Mutating a nanobody against Cas6/Csy4

A lysine on a short helix stands out at this site, a positive charge at the end of a mostly nonpolar stretch of strand and loop. It belongs to the target, the CRISPR-associated protein Cas6/Csy4 of subtype I-F/Ypest. All structures and binding outcomes here were predicted by computer, and none was measured.

Target sequence: MDANYYLDIRVLESSDDTDLKLGHIRNQIYTVIHGAFRKLPAHYALALEISDKLKAKQEQFEKKHGRSAKPNFDILRIFAEKQDELDELIEAIKGHWKIRDYTVLGVAIPVPAAKISGWKSYRKFRIPTLKAERTKLSHQNEPLRDRRLKTAKGMPFFQVVSSTGHGFTVIIDVQESEDAGYGLPDSYGLARKESPFALPVF

Starting nanobody: QVQLQESGGGLVQAGGSLRLSCAASGNISRIDAVGWYRQAPGKEREFVAAIFSDDFKIYADSVKGRFTISRDNAKNTVYLQMNSLKPEDTAVYYCASENSPYWGQGTQVTVSS

Numbering runs sequentially along each chain, without an antibody scheme. At the start, the binder's framework met target Q83, A108 and P110, its CDR2 met P110 to K115, and its CDR3 lay along V104 to V107. Each mutant was built on the running best and compared with it, and was discarded unless noted otherwise.

Mutant 1. S97N changed a CDR3 serine that grazed target G106 and V107. The variant was predicted to lose much affinity. No reliable complex emerged, so the cause is uncertain, though asparagine may need more room than serine.

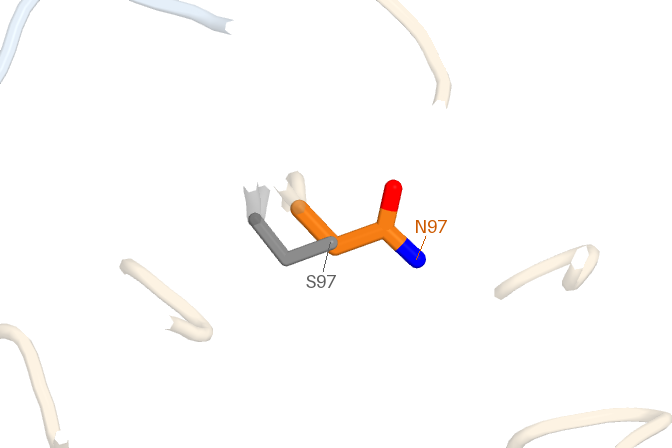
S97N, with no target residue near enough to draw; close-ups show old side chains in gray, new ones in orange and target residues in blue. These views use one predicted model apiece and draw its polar contacts as dashes; the text goes by what most predictions agree on, which may be fewer bonds.

Mutant 2. A96L enlarged a CDR3 alanine resting against target V107. It was modelled as by far the weaker binder. Leucine still touched V107, but the backbone hydrogen bond from binder R45 to target Q83 disappeared, suggesting that the added bulk displaced the framework.

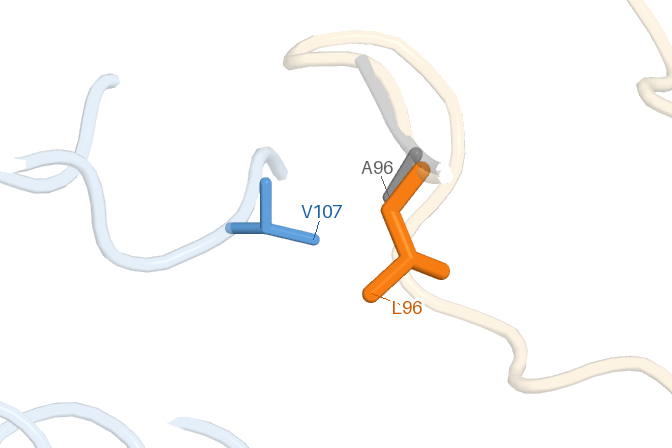
A96L beside target V107.

Mutant 3. S100T, at a CDR3 residue that brushed target V107, left predicted binding about as it was. Threonine only skimmed L105 and V107, so its extra methyl group probably buried little surface.

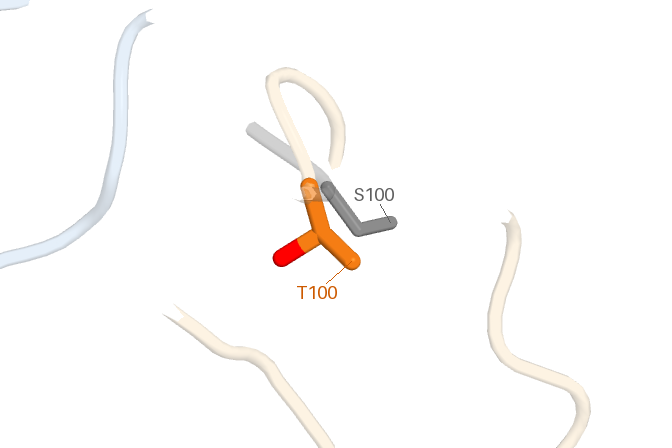
S100T, with no target residue within drawing range.

Mutant 4. D54F replaced the CDR2 aspartate that formed a salt bridge with target K115. The computed outcome was a steep decline. The binder could not be placed with confidence, and the lost charge pair is a plausible cause.

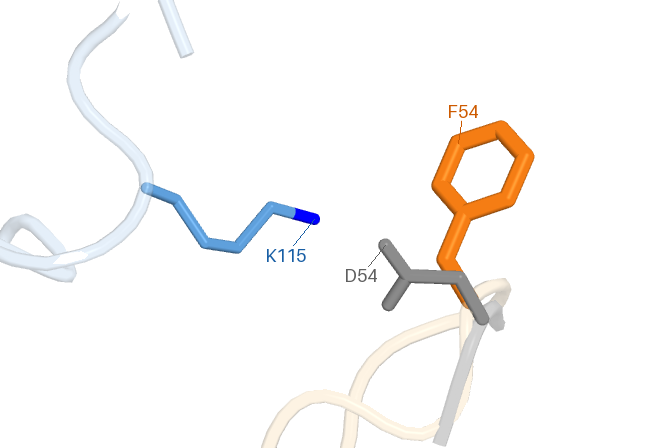
D54F laid onto the earlier design's pose, with target K115.

Mutant 5. P101L changed a CDR3 proline lying against target L105. With it, predicted affinity rose, and the mutant became the running best. Leucine contacted L105, G106 and V107 and made a backbone hydrogen bond with L105, although binder N99 eased away from target V104. Proline has no backbone NH and restricts the chain, so its removal may have mattered as much as the new side chain.

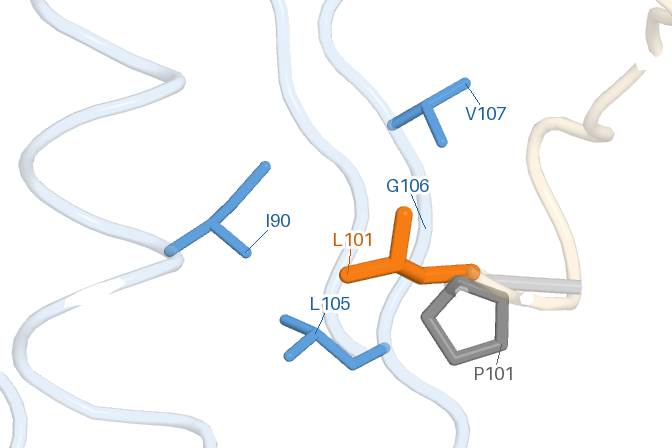
P101L with target I90, L105, G106 and V107.

Mutant 6. F56D put an acid in place of a CDR2 ring that covered target P112, A114 and K115. The prediction was much worse, with no dependable binding geometry. In this background, the lost nonpolar contact may have outweighed any attraction to the lysine.

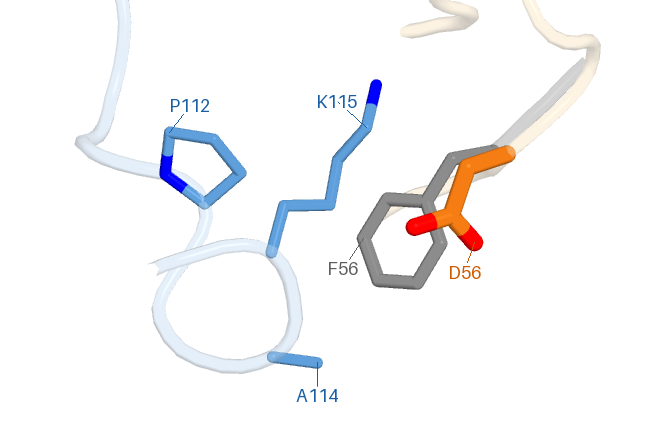
F56D with target P112, A114 and K115.

Mutant 7. F52D and E98V came together. In CDR2, F52 had leaned on target P112. In CDR3, E98 had touched target I109, hydrogen-bonded to Y6 and paired with R77, while sitting against the like-charged D8. The variant lost a great deal of predicted affinity. The new aspartate left P112 for a salt bridge with K115, and valine kept only I109. Either the missing ring or the missing polar bonds could have been responsible.

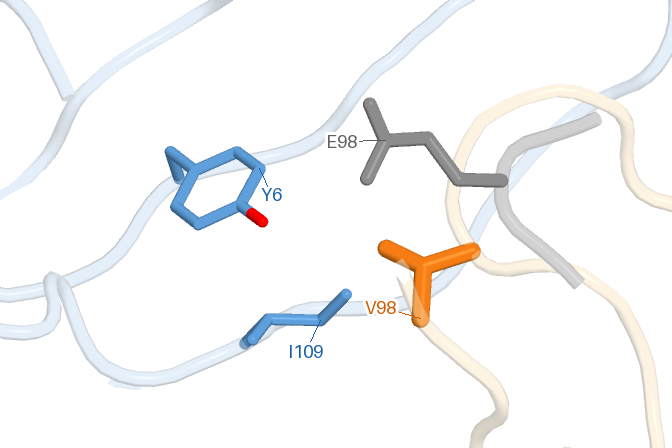
E98V with target Y6 and I109, the old binder laid onto the new pose.

Mutant 8. I58A trimmed a CDR2 residue seated on target P110 and P112, while S100W enlarged one that skimmed V104 to G106. This was computed to be a far weaker binder, and its placement was unreliable. Alanine may have left a gap, tryptophan may have crowded the strand, or both.

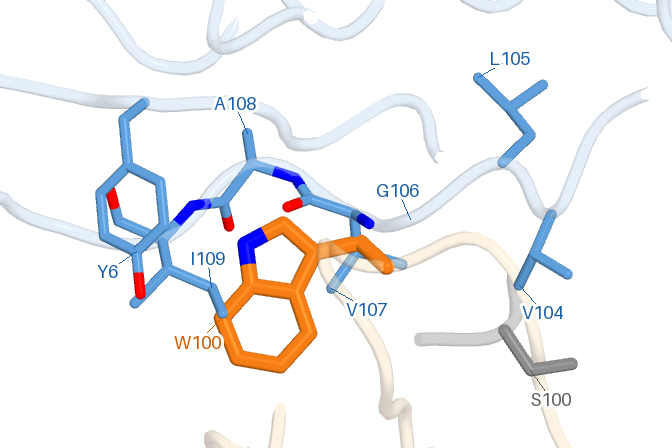
S100W laid onto the earlier design's pose, with target Y6 and V104 to I109.

Mutant 9. N99K and S100T, at CDR3 residues lightly touching target V104 and V104 to G106 respectively, left modelled binding essentially unchanged. Lysine settled against V104 but approached the positive target R10, and threonine stayed peripheral. Binder E98 lost both its bond to Y6 and its unfavorable approach to D8. Small gains and losses may have cancelled.

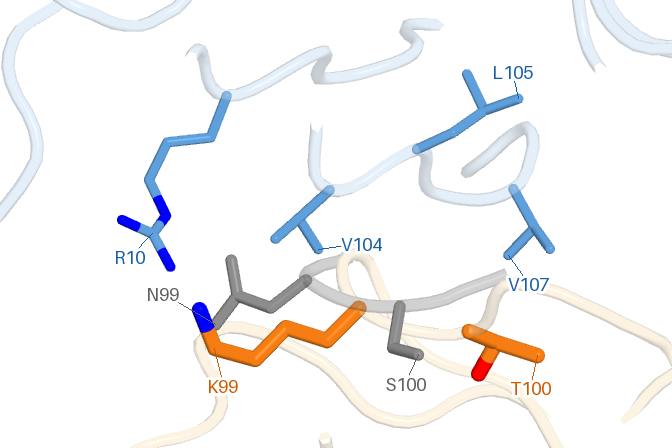
N99K and S100T with target R10, V104, L105 and V107.

Mutant 10. F56D and E98V removed the ring over target P112, A114 and K115 and the glutamate among Y6, D8, R77 and I109. The predicted outcome was an improvement, and both mutations entered the running best. D56 formed a salt bridge with K115, binder F52 also reached that lysine, and V98 lay against I109. Because F56D alone had fared badly, E98V made the difference here, perhaps by removing a charge next to D8. That also makes F52D the likelier problem in mutant 7.

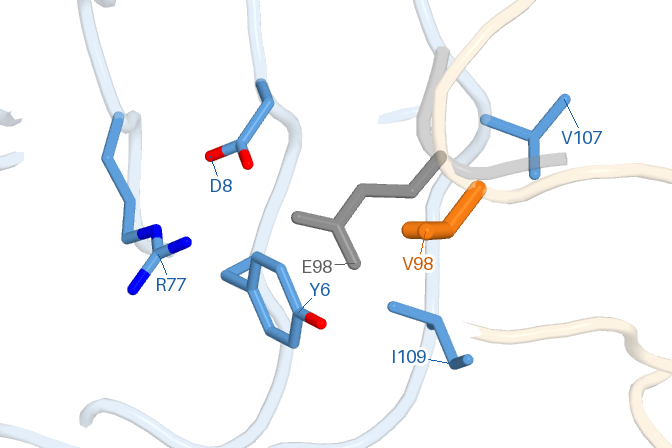
E98V with target Y6, D8, R77, V107 and I109.

Mutant 11. S97V altered the serine grazing target V107, and L101R replaced the leucine that touched L105 and V107 and bonded to the L105 backbone. With these introduced, predicted affinity fell sharply, and no trustworthy complex was found. Position 97 may again have lacked room, or arginine may have been unwelcome near target K94.

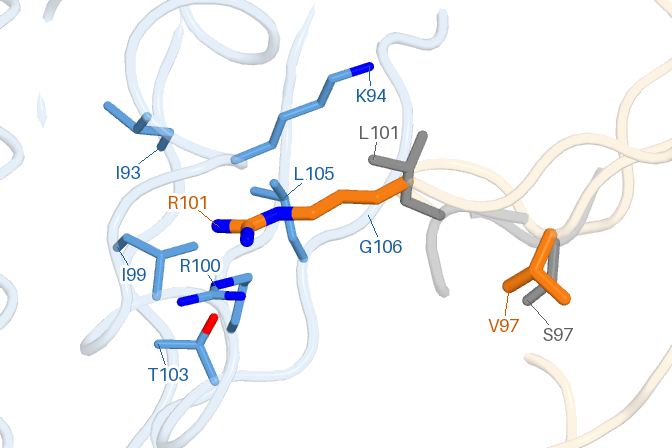
L101R and S97V laid onto the earlier design's pose, with target residues including K94, R100, L105 and G106.

Mutant 12. D56L removed a salt bridge to target K115, and L101G removed the side chain against L105 and V107. The prediction was better, and the pair joined the running best. L56 lay along K115, whose hydrocarbon stem suits a leucine, while glycine only brushed L105 to V107, without the backbone bond. Binder F52 shifted from K115 to I109, and binder D32 moved clear of target D8 and D52. Better seating with less repulsion may explain the gain, but neither mutation was tested alone.

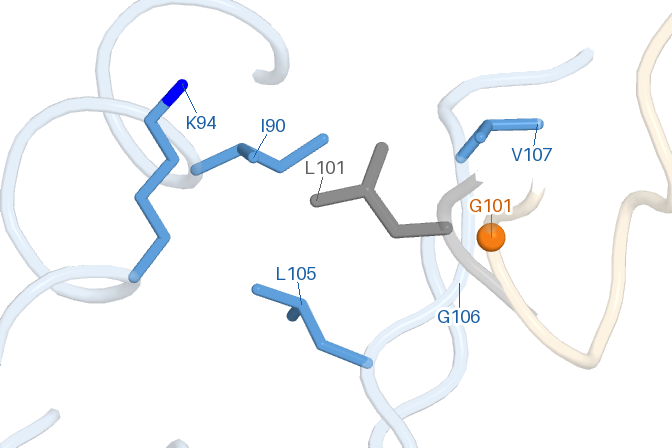
L101G with target I90, K94, L105, G106 and V107.

Mutant 13. I58V shortened the isoleucine spanning target I109, P110 and P112, and G101R added a side chain where glycine had skimmed L105 to V107. The variant was expected to lose much affinity. Valine and binder F47 both lost I109, though binder A50 reached it. Arginine touched V107 and restored the backbone bond with L105, but pressed against the positive K94. Poorer packing and repulsion could each have contributed.

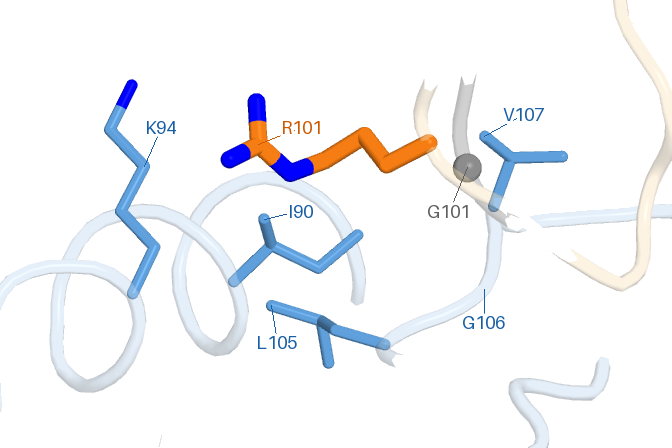
G101R with target I90, K94, L105, G106 and V107.

Mutant 14. N99T and G101N changed CDR3 residues in light contact with the target, the first at D8 and V104 to G106, the second at L105 to V107. This was the weaker binder in the prediction, by a plain margin. T99 remained marginal, while N101 touched V107 and bonded to the L105 backbone. Binder F52 regained K115, but F47 lost I109, hinting at a less favorable seating.

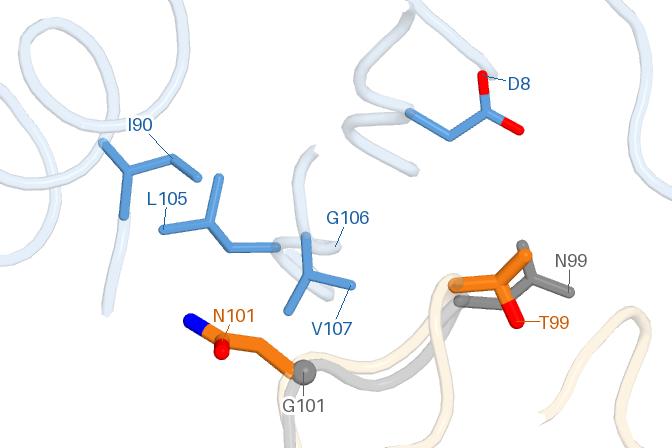
G101N and N99T with target D8, I90, L105, G106 and V107.

Mutant 15. F52H, at the ring on target I109 and P112, with G101R, at the glycine beside L105 to V107, greatly weakened computed binding. The more polar histidine kept only P112, and arginine lay against L105 and bonded to its backbone. Binder F47 and I58 lost I109, and V98 lost a backbone hydrogen bond with target V107. Contacts gained by binder A50, D54 and L56 apparently did not compensate.

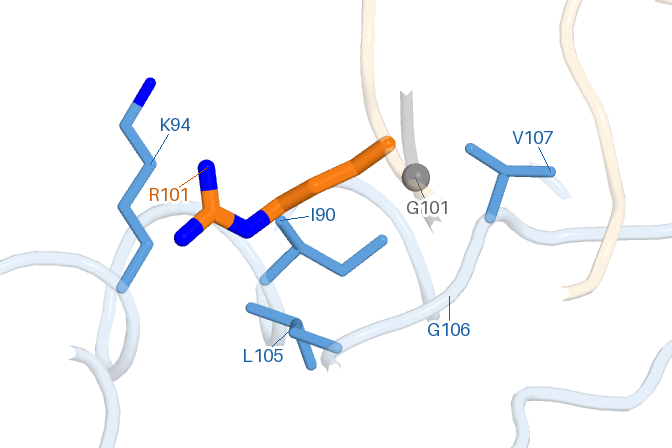
G101R with target I90, K94, L105, G106 and V107.

Mutant 16. I58S replaced the isoleucine over target I109, P110 and P112, and G101A added a methyl group near L105 to V107. The modelled outcome was a large decline. Serine hardly reached P112. Alanine touched L105 and bonded to its backbone, but binder V98 lost V107, F47 lost I109, and D32 approached target D8. A small polar residue at 58 probably covered the prolines poorly, though G101A may share the blame.

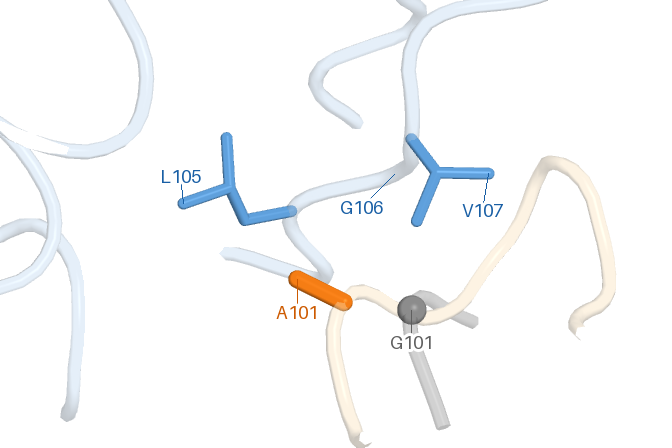
G101A with target L105, G106 and V107.

Mutant 17. L56Q changed the leucine along target K115, and G101I filled the space beside L105 to V107. With both introduced, predicted affinity fell a long way. Glutamine still touched K115, and isoleucine contacted I90, L105 and V107, with the backbone bond to L105. However, binder F47, F52 and I58 all lost I109, and D32 neared target D8 and D52. Local gains seem to have come at the expense of the wider fit.

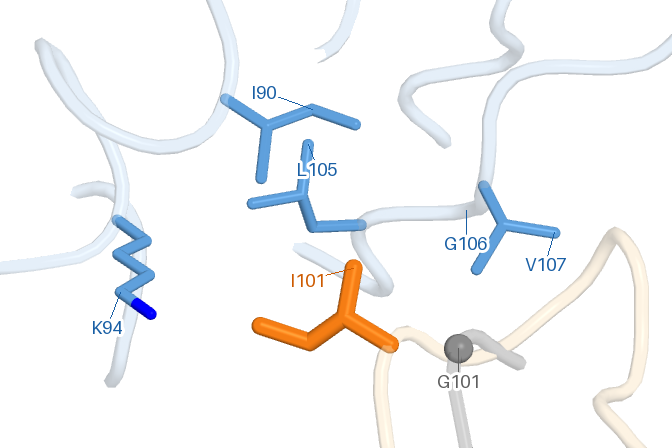
G101I with target I90, K94, L105, G106 and V107.

The overall best was mutant 12, which differed from the start by F56L, E98V and P101G. It was predicted to bind far better than the starting nanobody, with a confidently modelled interface.

Final nanobody: QVQLQESGGGLVQAGGSLRLSCAASGNISRIDAVGWYRQAPGKEREFVAAIFSDDLKIYADSVKGRFTISRDNAKNTVYLQMNSLKPEDTAVYYCASVNSGYWGQGTQVTVSS

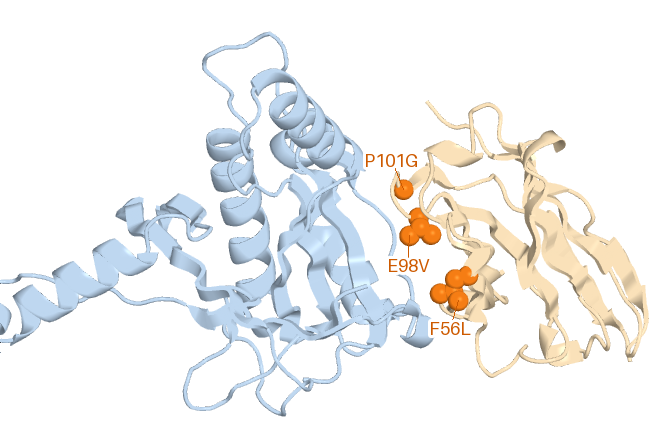
The final complex, with the target in pale blue, the binder in pale orange and side chains that differ from the start as orange spheres.

For this target, the predictions favor nonpolar cover over I109, P110 and P112, supplied by binder F47, F52 and I58. They favor an acid at binder 54 to pair with target K115, with leucine at 56 alongside. Valine at binder 98 suits target V107 and I109, bonding to the V107 backbone without placing a charge near D8. The framework completes the site: Y37 bonds to the target A108 backbone, R45 and F47 bond through their backbones to Q83, and W103 rests on V107.

The predictions argue against enlarging binder 96 or 97, and against smaller or more polar residues at 52 and 58, although most of that evidence came from paired mutations. Modest changes at 99 and 100 offered no gain. At 101 they lean toward glycine: every later mutant with a side chain there regained the bond to target L105, yet lost the contact between binder F47 and target I109 and scored as a weaker predicted binder, always alongside a second mutation. Keeping the nonpolar patch covered appears to matter more than adding contacts at its edge.